Q: What is the target, and where is its site?

A: It is a transporter-associated domain-containing protein from Bacteroidota, possibly just one domain of it. The site spans a helix, neighbouring loops and nearby strand residues.

Q: Here is the target: MEEIIGDIKDEFDDEESGNKKIDDFTYIFEGKTMINDVCKAMALPTDTFETTRGDSDSLAGLVLEIAGKFPLVNEEVIAGDFTFVPLEINKNRLDKIRVVIREKETAA

And the starting 74-residue minibinder: SPRRGLARFADSMERAIRRARSRRELRRAFRRQRSRLARLARRLGPATERYFVGLFEMGEFRLGVRLLREFLAQ

What evidence is there for comparing changes?

A: All structures and outcomes here are computed predictions, and no binding has been measured. Each step alters the parent sequence, the best binder so far, and is compared with it.

Q: Binder Leu63 rests against target Asp55, Ser56, Gly61 and Glu65. What does Leu63His do?

A: It ranks far lower, and the binder cannot be placed reliably. A rigid ring may fit this spot poorly.

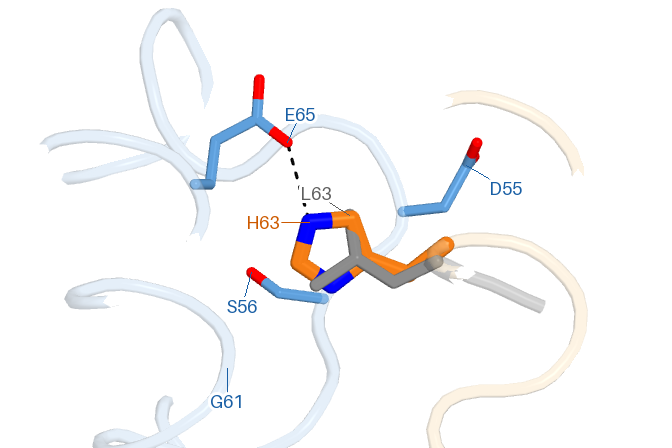
Leu63His, with the old side chain gray, the new one orange, and target Asp55, Ser56, Gly61 and Glu65 blue. Dashes in these pictures mark polar contacts in a single prediction; only those that persist from model to model count as bonds in the text.

Q: What about Glu60Leu with Leu67Lys?

A: Binder Glu60 hydrogen-bonds to target Ser58 and the backbone of Asp57 and Ser58, while Leu67 touches target Glu65. The pair is predicted to weaken binding greatly. No dependable complex emerges; lost hydrogen bonds are a plausible cause, but either change could be responsible.

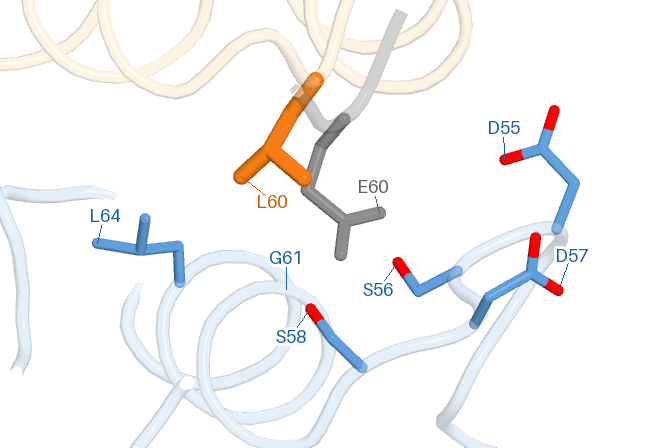
Glu60Leu, with target Asp55, Ser56, Asp57, Ser58, Gly61 and Leu64.

Q: Binder Tyr51 lies against target Leu64, Gly68 and Lys69, hydrogen-bonding to the Leu64 backbone. How does Tyr51Lys fare?

A: It ranks much lower. The binder shifts, lysine only grazes target Asn92, and binder Arg50 leaves target Phe70. New contacts, including a salt bridge from binder Arg23 to target Asp57, apparently cannot replace the tyrosine's anchoring.

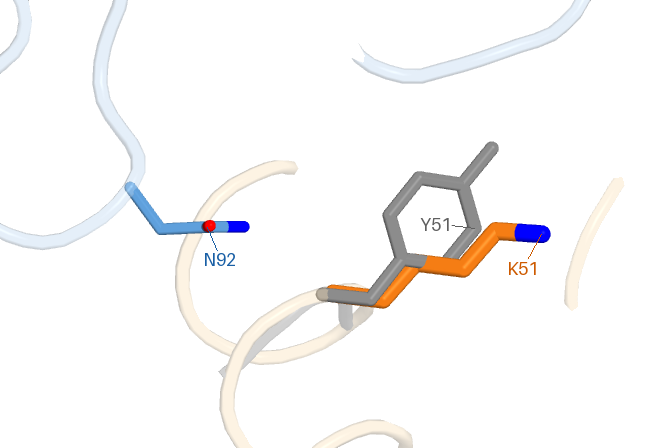
Tyr51Lys, with the old binder overlaid on the new pose, beside target Asn92.

Q: The backbone of binder Glu57 hydrogen-bonds to target Arg93. What follows from Glu57Asp?

A: It ranks higher and becomes the parent sequence. The shorter side chain keeps its charge and just brushes target Asn92, so its contacts do not explain the gain.

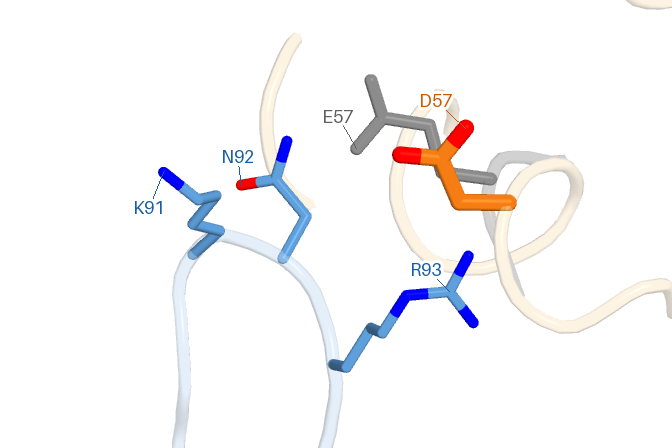
Glu57Asp, with target Lys91, Asn92 and Arg93.

Q: And Leu55Asn, where the binder's leucine meets target Leu64?

A: That is predicted to weaken binding sharply, leaving the binder's placement uncertain. A polar amide probably makes a poor partner for the target's leucine.

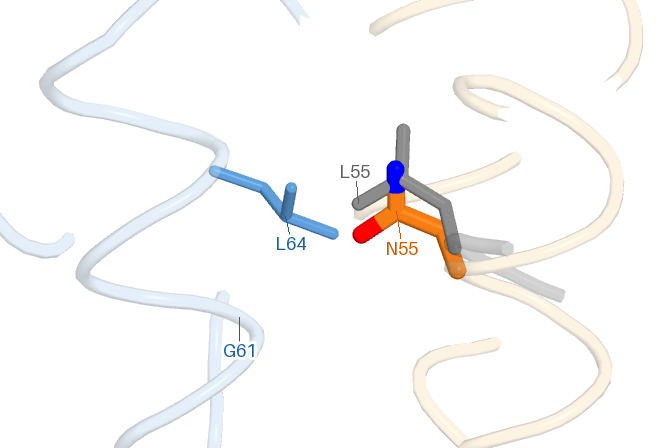
Leu55Asn, with target Gly61 and Leu64.

Q: What does Tyr51Trp do at the contact with target Leu64, Gly68 and Lys69?

A: It ranks far lower. Tryptophan touches target Leu64 and Phe70 but gives up Gly68, Lys69 and the backbone hydrogen bond. Tyrosine's particular shape and hydroxyl seem to matter.

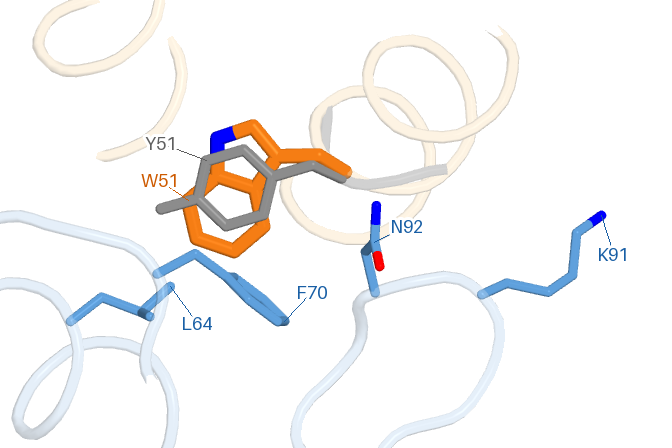
Tyr51Trp, with the old binder overlaid on the new pose, beside target Leu64, Phe70, Lys91 and Asn92.

Q: How about Arg8Glu with Gly54Ala?

A: Binder Arg8 has no lasting target contact, and Gly54 hardly reaches target Phe70 and Asn92. The pair is predicted to strengthen binding, and both join the parent sequence. Ala54 settles against those two residues, while Glu8 stays uninvolved. The added methyl may fill a gap, though neither change is assessed alone.

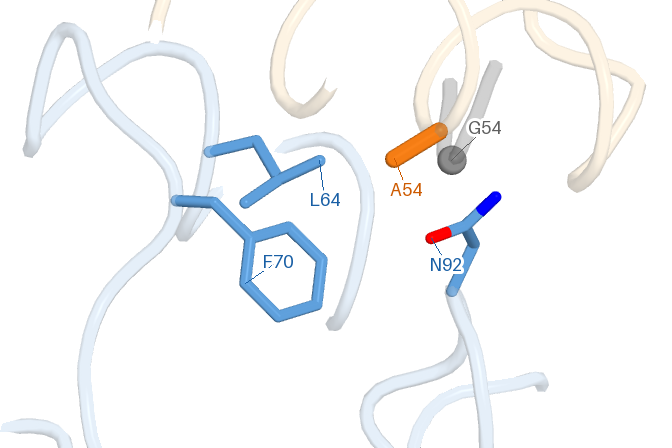
Gly54Ala, with target Leu64, Phe70 and Asn92.

Q: Binder Leu63 still touches target Asp55, Ser56, Gly61 and Glu65. What about Leu63Gln?

A: It ranks higher and is carried forward. Glutamine stays against target Asp55, Ser56 and Gly61, adding hydrogen bonds to Glu65 and the Gly61 backbone. A flexible, neutral amide likely reaches these polar partners in a way histidine cannot.

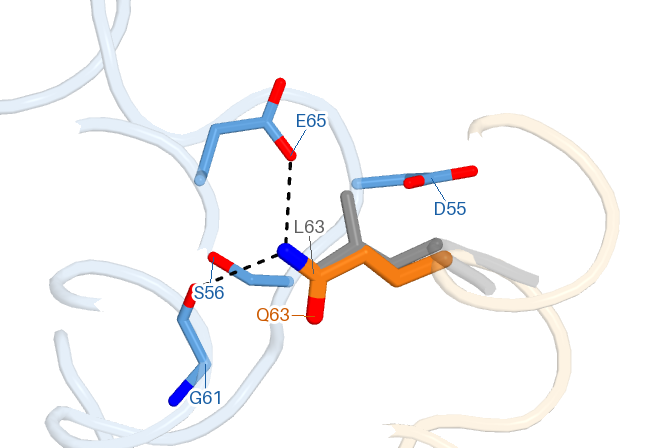
Leu63Gln, with target Asp55, Ser56, Gly61 and Glu65.

Q: Binder Ala54 sits against target Phe70 and Asn92. What happens with Ala54Tyr?

A: The design ranks much lower. Tyrosine reaches target Ala60, Leu64, Phe70, Arg93 and Leu94, hydrogen-bonding to the Leu94 backbone. However, binder Arg50 loses the hydrogen bond it makes to the target Lys91 backbone in the parent sequence. The bulk may disturb the surrounding fit.

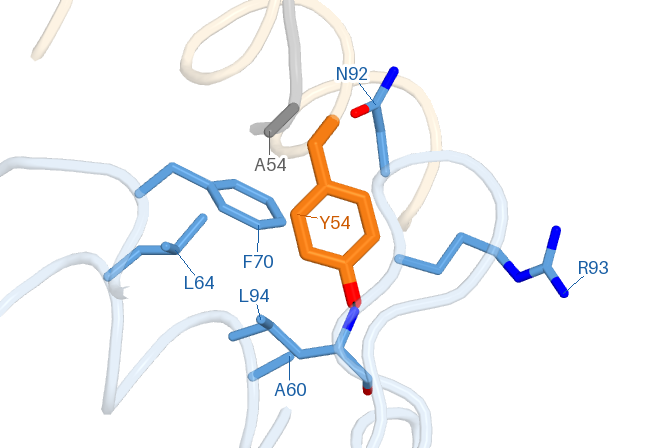
Ala54Tyr, with target Ala60, Leu64, Phe70, Asn92, Arg93 and Leu94.

Q: Besides that bond, binder Arg50 leans on target Phe70. What does Arg50Gly do?

A: It is predicted to weaken binding. Glycine only skims target Phe70 and Asn92, so the missing side chain's packing and hydrogen bond probably account for the drop.

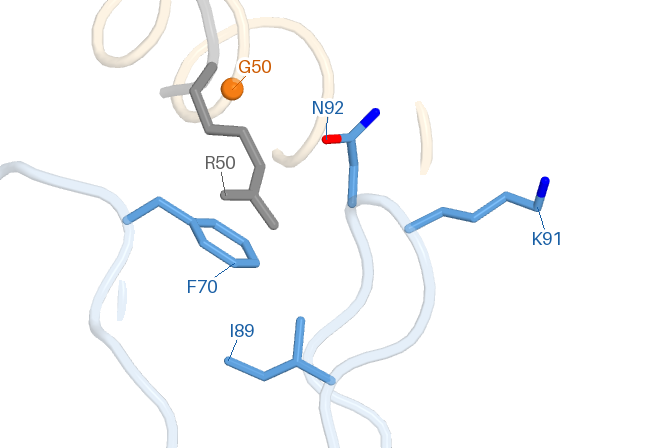
Arg50Gly, with target Phe70, Ile89, Lys91 and Asn92.

Q: And Ala54Ile, replacing the methyl beside target Phe70 and Asn92?

A: This step ranks far lower. Isoleucine adds contact with target Leu64 and Arg93, but binder Arg50 again loses its bond to target Lys91, suggesting crowding.

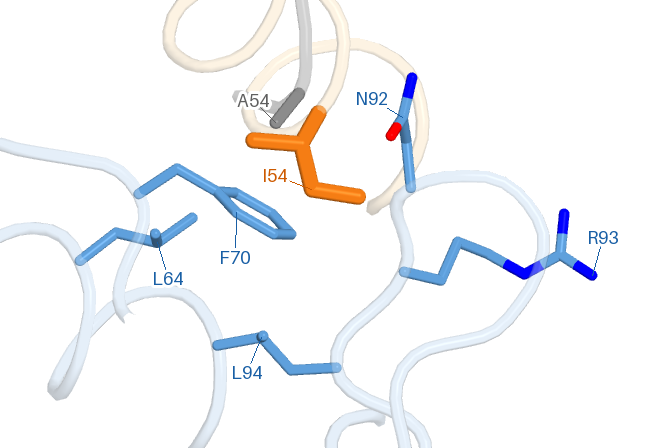
Ala54Ile, with target Leu64, Phe70, Asn92, Arg93 and Leu94.

Q: How does Ala54Asn fare against those same neighbours, Phe70 and Asn92?

A: It is predicted to weaken binding greatly. Asparagine keeps both contacts and hydrogen-bonds to the target Asn92 backbone, yet binder Arg50's bond disappears. Size seems to be the difficulty, whatever the polarity.

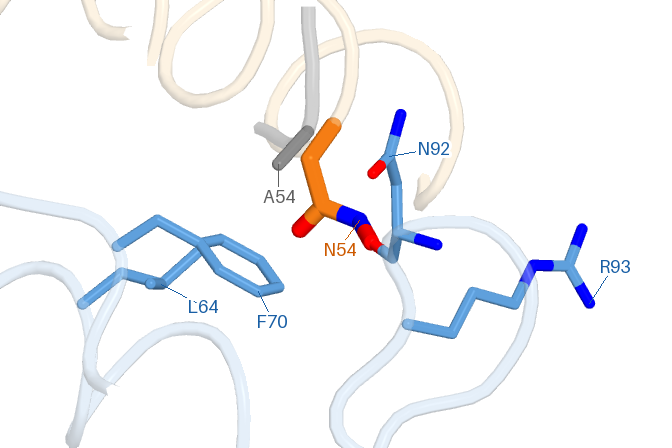
Ala54Asn, with target Leu64, Phe70, Asn92 and Arg93.

Q: What about Ala54Leu with Glu60Ser?

A: The alanine touches target Phe70 and Asn92, and the glutamate hydrogen-bonds to target Asp57 and Ser58 while touching Ser56 and Gly61. Changing both ranks far lower, with no trustworthy arrangement to inspect. Crowding and lost hydrogen bonds could each contribute.

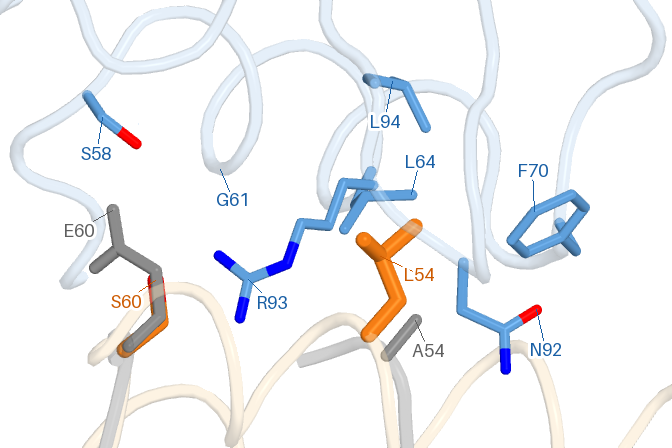
Ala54Leu and Glu60Ser, with target Ser58, Gly61, Leu64, Phe70, Asn92, Arg93 and Leu94.

Q: Binder Glu60 makes those bonds close to the like charge of target Asp57. What does Glu60Lys do?

A: It is predicted to weaken binding sharply. Lysine keeps a hydrogen bond to target Ser58 but loses the backbone bonds, and binder Gln63 leaves target Asp55. Accepting hydrogen bonds from the backbone probably matters more than relieving the repulsion.

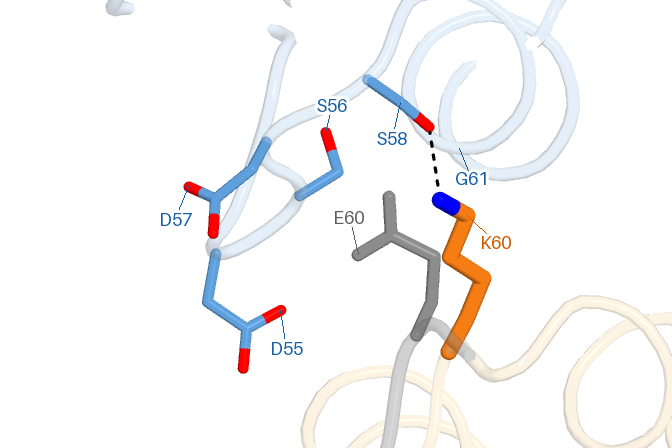
Glu60Lys, with target Asp55, Ser56, Asp57, Ser58 and Gly61.

Q: Binder Arg62 grazes target Asp55, and Leu67 now only brushes target Glu65. What of Arg62His with Leu67His?

A: Together they rank lower. His62 remains marginal, while His67 gains a hydrogen bond to target Glu65. These contacts leave the decline unexplained.

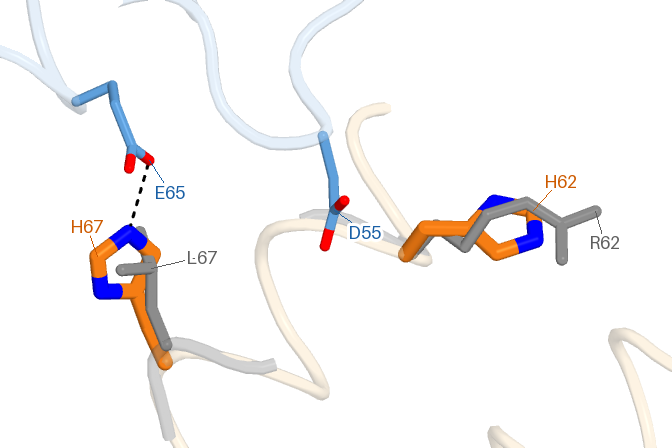
Leu67His and Arg62His, with target Asp55 and Glu65.

Q: And Met58Trp with Gln63Lys?

A: Binder Met58 rests on target Ala60 and Leu64, and Gln63 hydrogen-bonds to target Gly61 and Glu65. The pair ranks much lower. Tryptophan leaves Leu64 and spreads over target Gly31, Lys32, Ala60, Arg93 and Leu94, while lysine forms salt bridges with target Asp57 and Glu65. Binder Glu60 loses its hold on target Ser56 and Asp57, which may outweigh these additions, though neither change can be singled out.

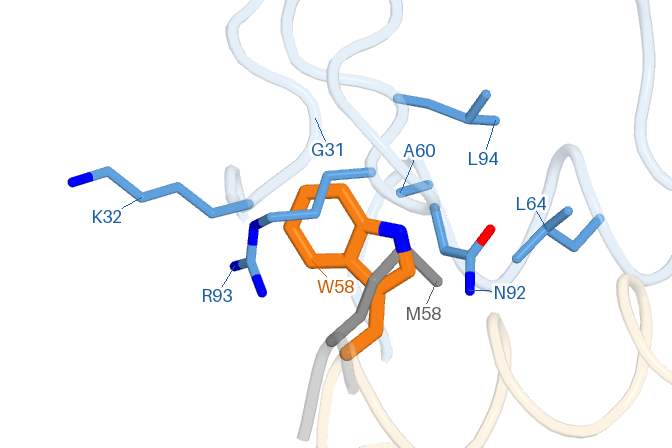
Met58Trp, with target Gly31, Lys32, Ala60, Leu64, Asn92, Arg93 and Leu94.

Q: Which design ranks highest overall?

A: The one carrying Arg8Glu, Gly54Ala, Glu57Asp and Leu63Gln. It ranks far higher than the start, with a confidently predicted interface in which binder Asp57 now hydrogen-bonds to target Asn92.

Its sequence is: SPRRGLAEFADSMERAIRRARSRRELRRAFRRQRSRLARLARRLGPATERYFVALFDMGEFRQGVRLLREFLAQ

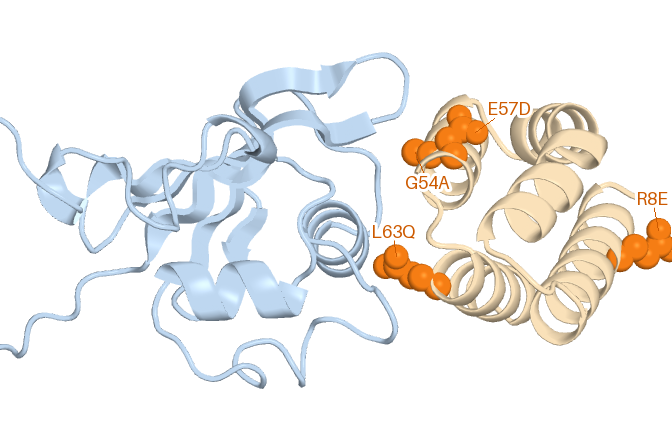
The final complex, with the target pale blue, the binder pale orange, and side chains that differ from the start as orange spheres.

Q: What does this target want from a binder?

A: The predictions favor binder Tyr51, Leu55 and Met58 as a largely hydrophobic cluster around target Leu64, with the tyrosine also bonding to its backbone. Nearby, they favor a long Arg50 reaching target Phe70 and Lys91, a small alanine at binder position 54, and a short aspartate at 57.

Against the target's acidic patch, they favor binder Glu60 accepting backbone hydrogen bonds and a neutral Gln63 bonding to target Gly61 and Glu65. Binder Arg66 forms salt bridges with target Asp55 and Glu65, though no step tests it.

They argue against residues larger than alanine at 54, lysine or tryptophan at 51, glycine at 50, asparagine at 55, histidine at 63, and charge reversal at 60. Extra contacts appear to help little when they cost existing hydrogen bonds to the target's backbone.